The target is bacterial plastocyanin.

Target sequence: MKPDKKTGLALTLLAALAAPLPAPAAAPAQVTVSIAGFAYGPAGLTVRPGTEVTWINHDQVPHTVTSRTGKPLASPALDTDDRYSHTFTQAGDFEYYCTVHPFMSGVVHVRQ

Starting binder sequence: MREAVERFHAERWREFLREHPDPTPADLQEFYRRVKAELRREFGGRRRLMRLLKEVAAEAEREWTRARR

Structure prediction before any mutation:
């Protein structure tokens, strides 16, 4: 006398994918570069597209933030506490220097 | 007004370079601090004149740097 065989596949697999909590909205990325002692600090900077970078001059002497290729960076002379900002929207490497003191150099690496 | 700022700076820059023919960064910092204070005292610290001074000073220093090379 054989017992009834249950077909063992009657259990419907409920794949309840728990939706992850929405991540809080990120604030727009902002980074400050200090200009002091005739140098950019940091001289090498890596940011994501959409980052606003602000240079602030702390020296008594004027400096500039000027792209070696003429764009996108083209600050006026920045006196003490003057600021210059640029938002980087494209990936790439953006070399710049001070037109007053050409030995001062920096680069912004924009990476996804 | 630009010509007055240019003369003001040029007189002081020429004297500075006589005293410091190969100025250090510290010499330049002190020179510019002094020149800004003197311009404020003589012309009342007007923002347009201070803006002109930084442009005039930057150009003079660029020209001097190029002439050394």
């Amino acid at each position: 006398m054989k017992p009834d065989k249950k077909t063992g596949l009657a259990l419907t697999l409920l794949a309840a994918l728990a939706a992850p909590l929405p991540a809080p909205a990120a604030a727009p990325a902002q980074v400050t570069v200090s200009i002091a002692g005739f140098a950019y600090g940091p001289a090498g900077l890596t940011v994501r597209p959409g980052t606003e970078v602000t240079w602030i001059n702390h020296d008594q002497v004027p400096h500039t933030v000027t792209s070696r290729t003429g764009k996108p960076l083209a600050s006026p002379a920045l006196d003490t506490d003057d600021r210059y900002s640029h938002t980087f929207t494209q990936a790439g490497d953006f070399e710049y220097y001070c037109t007053v003191h050409p030995f001062m150099s920096g680069v912004v690496h924009v990476r996804q | 007004m630009r010509e007055a700022v240019e003369r003001f700076h040029a007189e002081r820059w020429r004297e500075f370079l006589r005293e410091h023919p190969d100025p250090t960064p510290a010499d330049l910092q002190e020179f510019y601090r002094r020149v800004k204070a003197e311009l404020r005292r003589e012309f009342g610290g007007r923002r347009r004149l201070m803006r002109l001074l930084k442009e005039v000073a930057a150009e003079a220093e660029r020209e001097w740097t190029r002439a050394r090379r």

All structures and outcomes here are computed rather than measured, and real binding may differ.

## Variant 1: position 25

The binder's Pro25, in helix 2, rests against the target's Phe38. What does Pro25Phe do?

Result: Computed binding goes down, and the starting design remains the current lead. The new ring reaches the target's Phe103 as well as Phe38, so the contacts do not explain the loss.

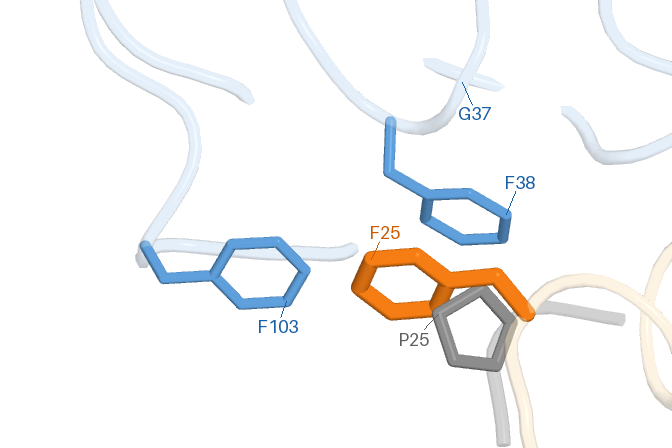
Pro25Phe near target Phe38 and Phe103, with the old side chain gray, the new one orange and target residues blue. Throughout, dashed lines are the polar contacts of just the one model drawn; only those that persist from model to model count as bonds in the text.

## Variant 2: position 36

Lys36, in binder helix 2, hydrogen bonds to the target's Gln60 and Thr80 and forms a salt bridge with its Asp79. How does Lys36Arg fare?

Result: It is a far poorer predicted binder, with no reliable placement on the target. The positive charge survives, so arginine's broader tip may not fit among these polar partners.

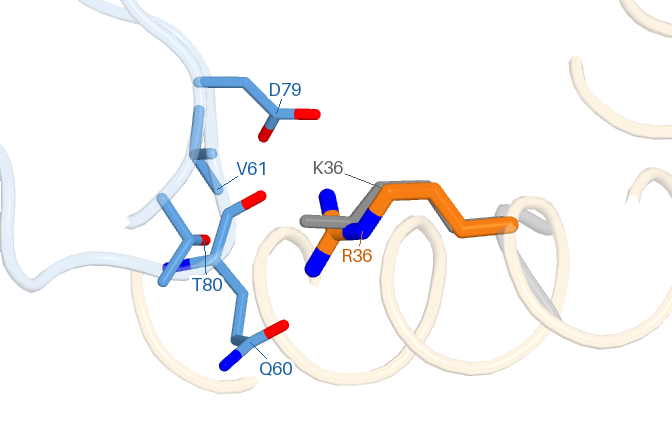
Lys36Arg overlaid on the lead's pose, with target Gln60, Asp79 and Thr80.

## Variant 3: positions 33 and 36

The binder's Arg33 leans on the target's Gln60, which also hydrogen bonds to binder Lys36. What follows from Arg33Trp with Lys36Thr?

Result: The calculation strongly disfavors the pair and leaves its position uncertain. Short, neutral threonine probably cannot replace lysine's bonds, though the bulky tryptophan may contribute.

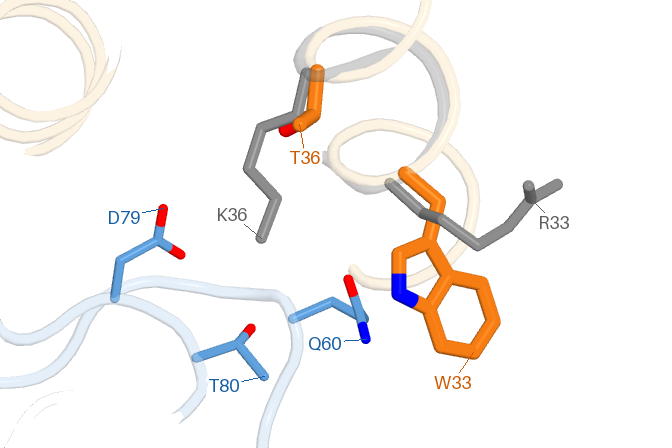
Arg33Trp and Lys36Thr overlaid on the lead's pose, with target Gln60, Asp79 and Thr80.

## Variant 4: positions 32, 36 and 55

Binder Tyr32 lies against the target's Gln60 and Val61, Lys36 pairs with target Asp79, and Glu55, in helix 3, grazes target Pro76 and Ala77. What about Tyr32Ala, Lys36Gln and Glu55Arg together?

Result: The predicted loss is large, and no dependable pose emerges. Removing a ring, removing a charge or reversing another could each be responsible.

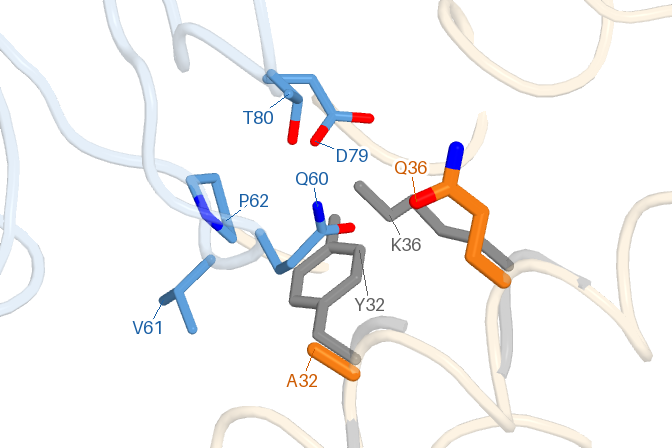
Tyr32Ala and Lys36Gln overlaid on the lead's pose, with target Gln60, Val61 and Asp79.

## Variant 5: positions 25, 29 and 32

Binder Gln29 hydrogen bonds to the target's Asp59 and Gln60 backbone, between Pro25 on target Phe38 and Tyr32 on target Val61. How do Pro25Val, Gln29Ile and Tyr32Phe perform?

Result: Computed binding goes down sharply, with no trustworthy arrangement of the complex. Isoleucine cannot make glutamine's side-chain hydrogen bonds, a plausible but unisolated cause.

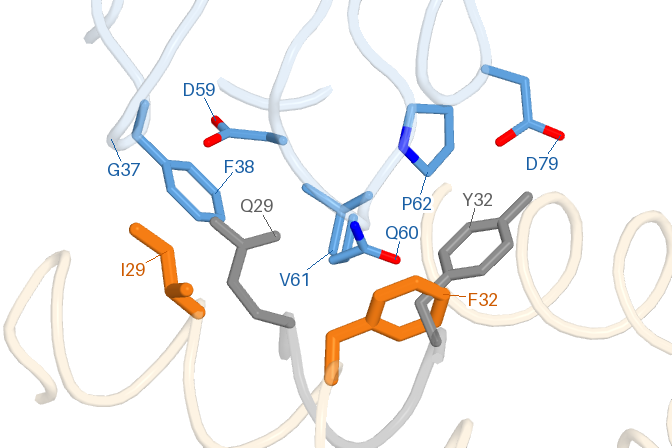
Gln29Ile and Tyr32Phe near target Phe38, Asp59, Gln60 and Val61.

## Variant 6: positions 33, 54 and 58

In binder helix 3, Lys54 touches target Ala77 and Asp79 and forms a salt bridge with Asp82, while Ala58 skims target Pro62, Ala77 and Val100. Binder Arg33 touches target Gln60. What do Arg33Glu, Lys54Ile and Ala58Glu bring?

Result: Computed binding is about level, so the current lead stays. Glu33 still touches target Gln60, Ile54 meets target Pro62 and Asp79, and Glu58 meets target Ala77 and Val100. Binder Arg62 loses some packing, but Arg51 takes over lysine's bonds to target Asp82 and the Ala77 backbone, which may compensate.

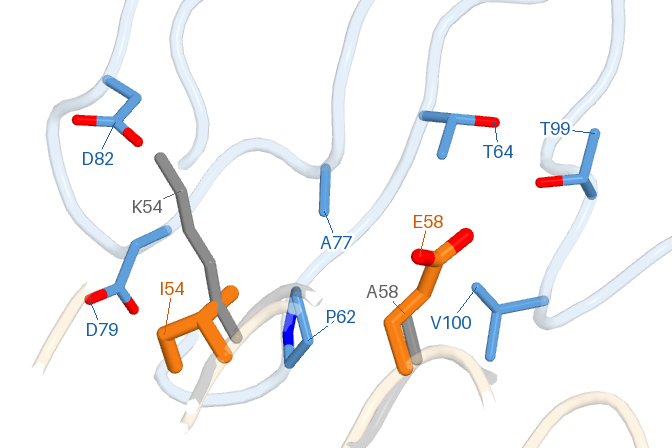
Lys54Ile and Ala58Glu near target Pro62, Ala77, Asp82 and Val100.

## Variant 7: positions 28 and 29

The binder's Leu28 and Gln29 both touch target Phe38, and Gln29 also hydrogen bonds to target Asp59 and Gln60. What happens with Leu28Trp and Gln29Thr?

Result: This is a much poorer predicted binder that cannot be placed with confidence. Threonine may be too short for glutamine's bonds, or tryptophan may crowd the site.

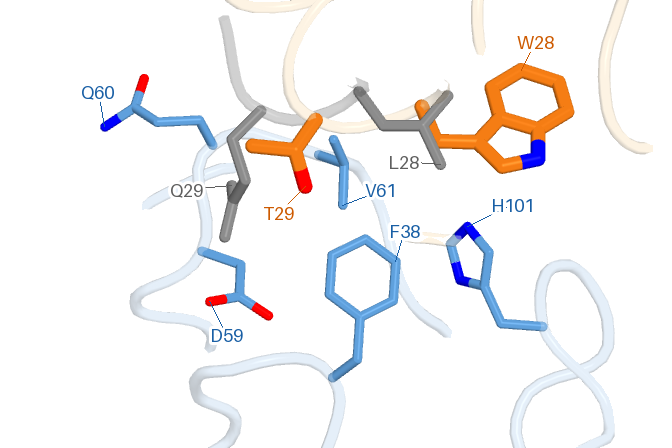
Leu28Trp and Gln29Thr near target Phe38, Asp59 and Gln60.

## Variant 8: position 36

Binder Lys36 links the target's Gln60, Asp79 and Thr80. How does the calculation treat Lys36Asn?

Result: It is heavily disfavored, and its pose is unresolved. Asparagine is polar but short and neutral. Taken with the arginine variant, this suggests that lysine's reach, charge and compact tip matter together.

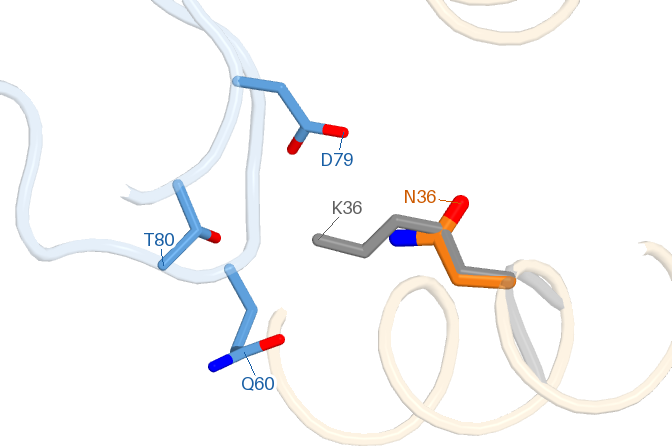
Lys36Asn overlaid on the lead's pose, with target Gln60, Asp79 and Thr80.

## Variant 9: positions 32, 33 and 54

The binder's Tyr32 and Arg33 flank target Gln60, and its Lys54 pairs with target Asp82. Where do Tyr32Ala, Arg33Val and Lys54Arg take the design?

Result: They bring a large predicted loss and no credible pose. Both variants carrying Tyr32Ala fare badly, which hints that the ring matters, although neither tests it alone.

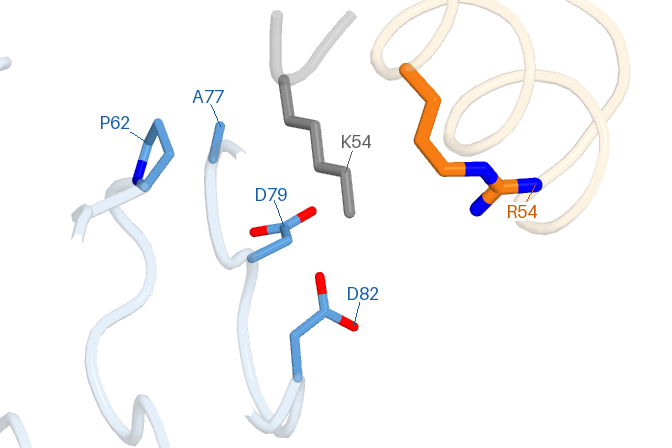
Lys54Arg overlaid on the lead's pose, with target Ala77, Asp79 and Asp82.

## Variant 10: positions 25 and 29

Binder Pro25 and Gln29 share the target's Phe38, with Gln29 also bonding to target Asp59 and Gln60. What is the effect of Pro25Tyr plus Gln29Tyr?

Result: Computed binding goes down steeply, and the placement is doubtful. Two large rings may crowd this patch, and tyrosine is unlikely to reproduce glutamine's bonding geometry.

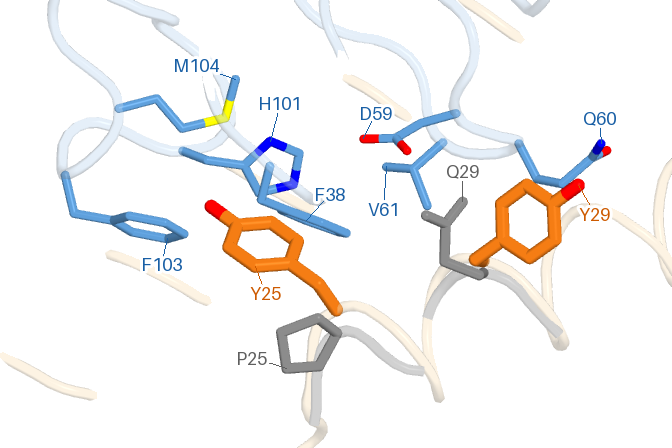
Pro25Tyr and Gln29Tyr overlaid on the lead's pose, with target Phe38, Asp59 and Phe103.

## Variant 11: position 55

The binder's Glu55 only brushes target Pro76 and Ala77. What does Glu55Ala change?

Result: The calculation strongly disfavors it. Ala55 makes no lasting target contact. Binder Thr65 picks up target Pro102, while Lys36 and Lys54 lose their hydrogen bonds to the target backbone. Glu55 may help position other side chains indirectly, since its own contacts hardly explain so large a loss.

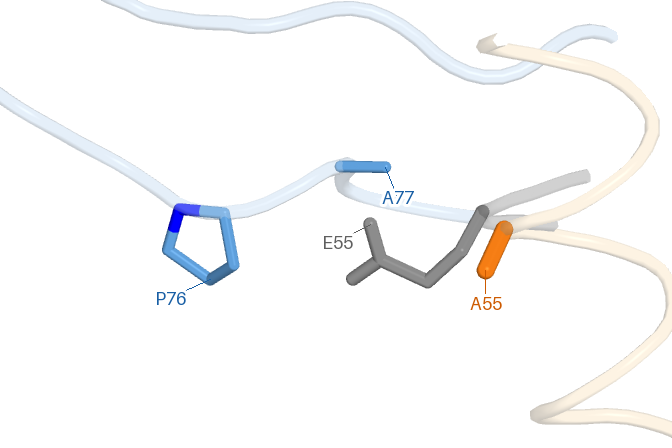
Glu55Ala near target Pro76 and Ala77.

## Variant 12: positions 29 and 54

Binder Gln29 bonds to target Asp59 and Gln60, and binder Lys54 sits by target Asp79 and Asp82. How do Gln29Ala and Lys54Glu fare?

Result: The pair makes a far poorer predicted binder, without a settled pose. Alanine gives up glutamine's hydrogen bonds, and glutamate puts a negative charge beside acidic residues. Either could account for the loss.

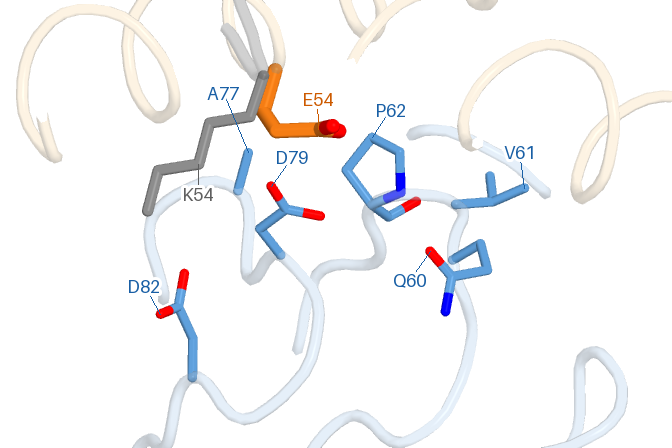
Lys54Glu overlaid on the lead's pose, with target Ala77, Asp79 and Asp82.

## Variant 13: position 32

The ring of binder Tyr32 covers the target's Gln60 and Val61. What comes of Tyr32Asp?

Result: A large predicted loss follows, and the binder's position becomes uncertain. Aspartate probably offers too little nonpolar surface for target Val61, and its charge may be repelled by target Asp79.

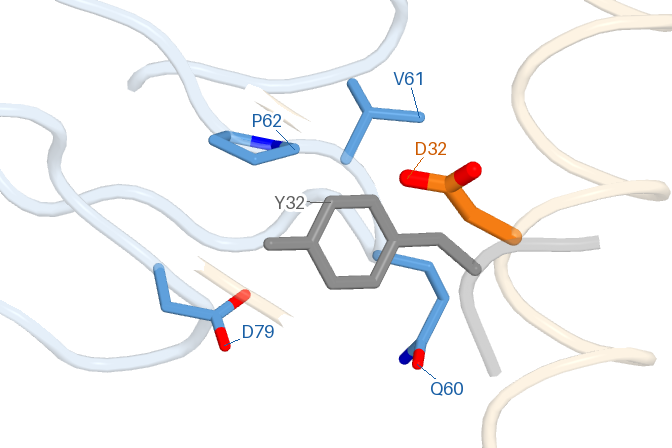
Tyr32Asp near target Gln60, Val61, Pro62 and Asp79.

## Variant 14: position 61

Glu61, in binder helix 3, lies against the target's Val100 and His101 and hydrogen bonds to the histidine. What does Glu61Phe do?

Result: Computed binding goes up, and this variant becomes the current lead. Phe61 touches the same target residues without the hydrogen bond, so a ring likely suits this largely nonpolar patch better than a charge.

Elsewhere, binder Tyr32 gains a hydrogen bond to target Asp79, and Lys54 reaches target Pro62. Binder Gln29 loses its bond to target Asp59, Arg33 leaves target Gln60, and Lys36 releases the Gln60 backbone.

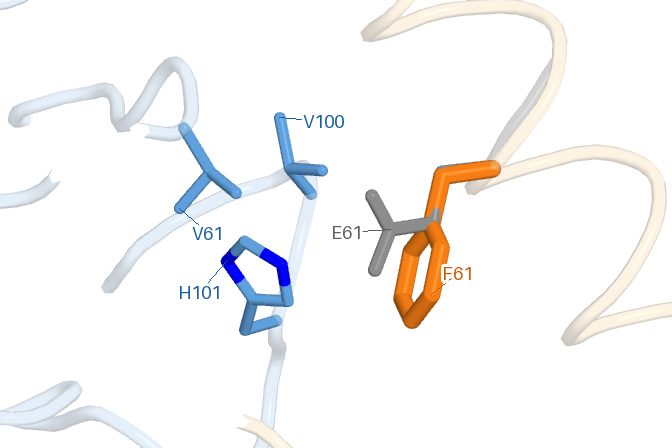
Glu61Phe near target Val61, Val100 and His101.

## Variant 15: positions 25 and 54

In the current lead, Pro25 touches target Phe38, while Lys54 contacts target Pro62, Ala77 and Asp79 and pairs with Asp82. What about Pro25Phe with Lys54Val?

Result: The calculation favors the pair, and both edits join the current lead. Phe25 spans target Phe38 and Phe103, and Val54 keeps lysine's packing partners. Binder Glu55 loses a bond to the target's Ala77 backbone, while Arg51 bonds to that backbone and to target Asp82, as in variant 6.

Pro25Phe alone was disfavored in the starting design, so the gain may come from valine or from the changed surroundings.

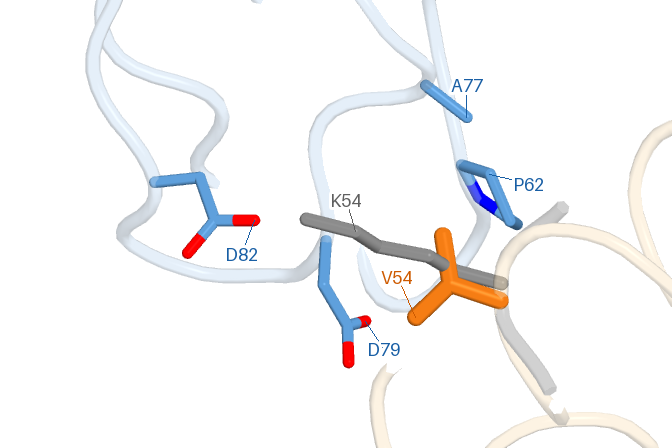
Lys54Val near target Pro62, Ala77, Asp79 and Asp82.

## Variant 16: positions 38, 52 and 65

The binder's Glu38, in helix 2, and Leu52 and Thr65, in helix 3, make no consistent target contact. How do Glu38Arg, Leu52Ile and Thr65Ser perform?

Result: Computed binding goes down a long way, so the current lead stands. The new residues also lack stable contacts, and binder Arg62 stops packing against target Thr99. That does little to explain the drop, which may reflect subtle changes in the binder's helices.

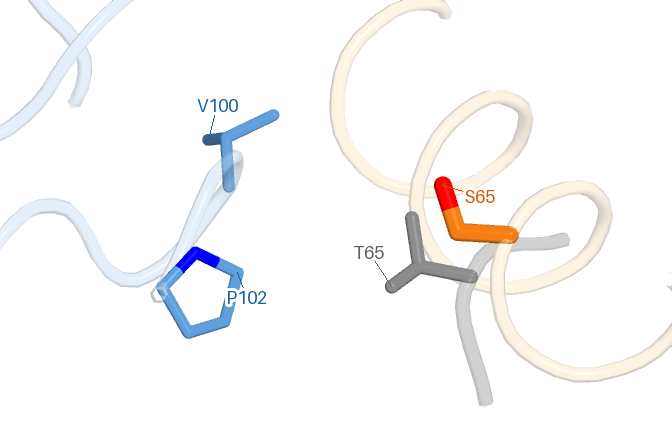
Thr65Ser near target Val100 and Pro102.

## Variant 17: positions 14, 32 and 69

Binder Tyr32 now touches target Gln60, Val61 and Pro62 and hydrogen bonds to Asp79. Binder Arg14, in helix 1, and the terminal Arg69 have no regular target partners. What follows from Arg14Glu, Tyr32Phe and Arg69His?

Result: They give a predicted gain, and all three enter the current lead. Phe32 rests on target Val61 and Pro62, while Glu14 and His69 remain without partners. Binder Lys36 adds packing on target Asp79, Ala58 on Pro62 and Phe61 on Val61. Binder Leu28 leaves target Phe38, and Phe61 leaves target His101.

Dropping the hydroxyl may let the nonpolar surfaces settle together, but the distant charge edits could also contribute.

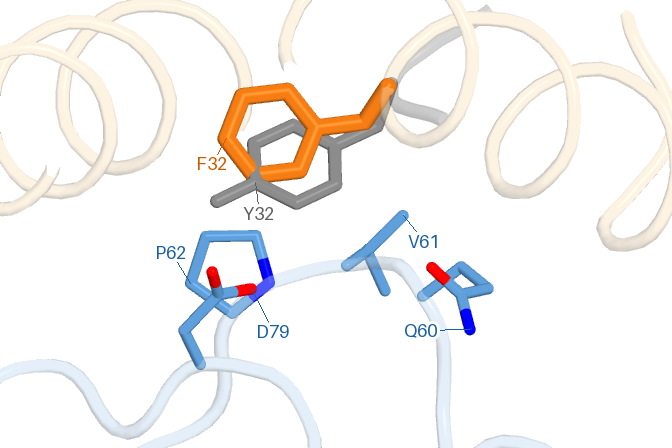
Tyr32Phe near target Gln60, Val61, Pro62 and Asp79.

## What the predictions favor

Variant 17 is the best design overall, a far better predicted binder than the start, with a confidently modelled interface. It carries Arg14Glu, Pro25Phe, Tyr32Phe, Lys54Val, Glu61Phe and Arg69His.

Final binder sequence: MREAVERFHAERWEEFLREHPDPTFADLQEFFRRVKAELRREFGGRRRLMRLLVEVAAEAFREWTRARH

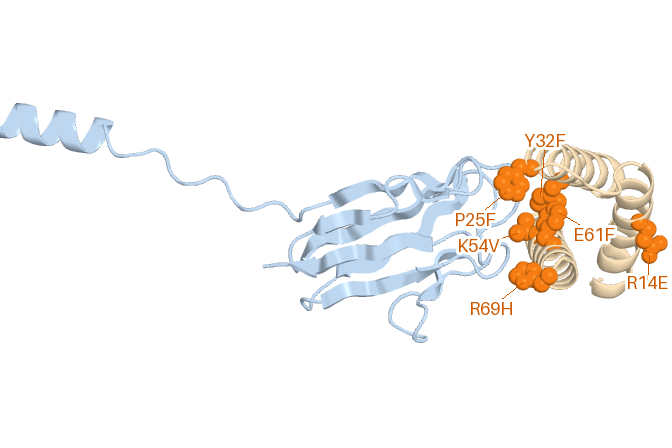
The final complex, with the target pale blue, the binder pale orange and side chains that differ from the start as orange spheres.

The predictions favor nonpolar side chains over the target's hydrophobic loop residues. Binder Phe61, the only gain traced to a single edit, covers target Val61, Pro62 and Val100. A ring at binder position 32 and Val54 also meet target Pro62, while Phe25 reaches target Phe38 and Phe103, though it appears in a gain only alongside other edits.

Around these, the calculation favors specific polar partners. Binder Lys36 suits target Gln60, Asp79 and Thr80, and Gln29 bonds to the target's Gln60 backbone. Binder Arg51 pairs with target Asp82, and Arg62 hydrogen bonds to target Thr99.

The predictions argue against replacing binder Lys36, even with arginine, putting aspartate at position 32, or trimming Glu55 to alanine. Replacing Gln29 and placing glutamate at position 54 also look risky, although both were tested only in combination. Even residues with little target contact deserve care, since editing them can bring a large predicted loss.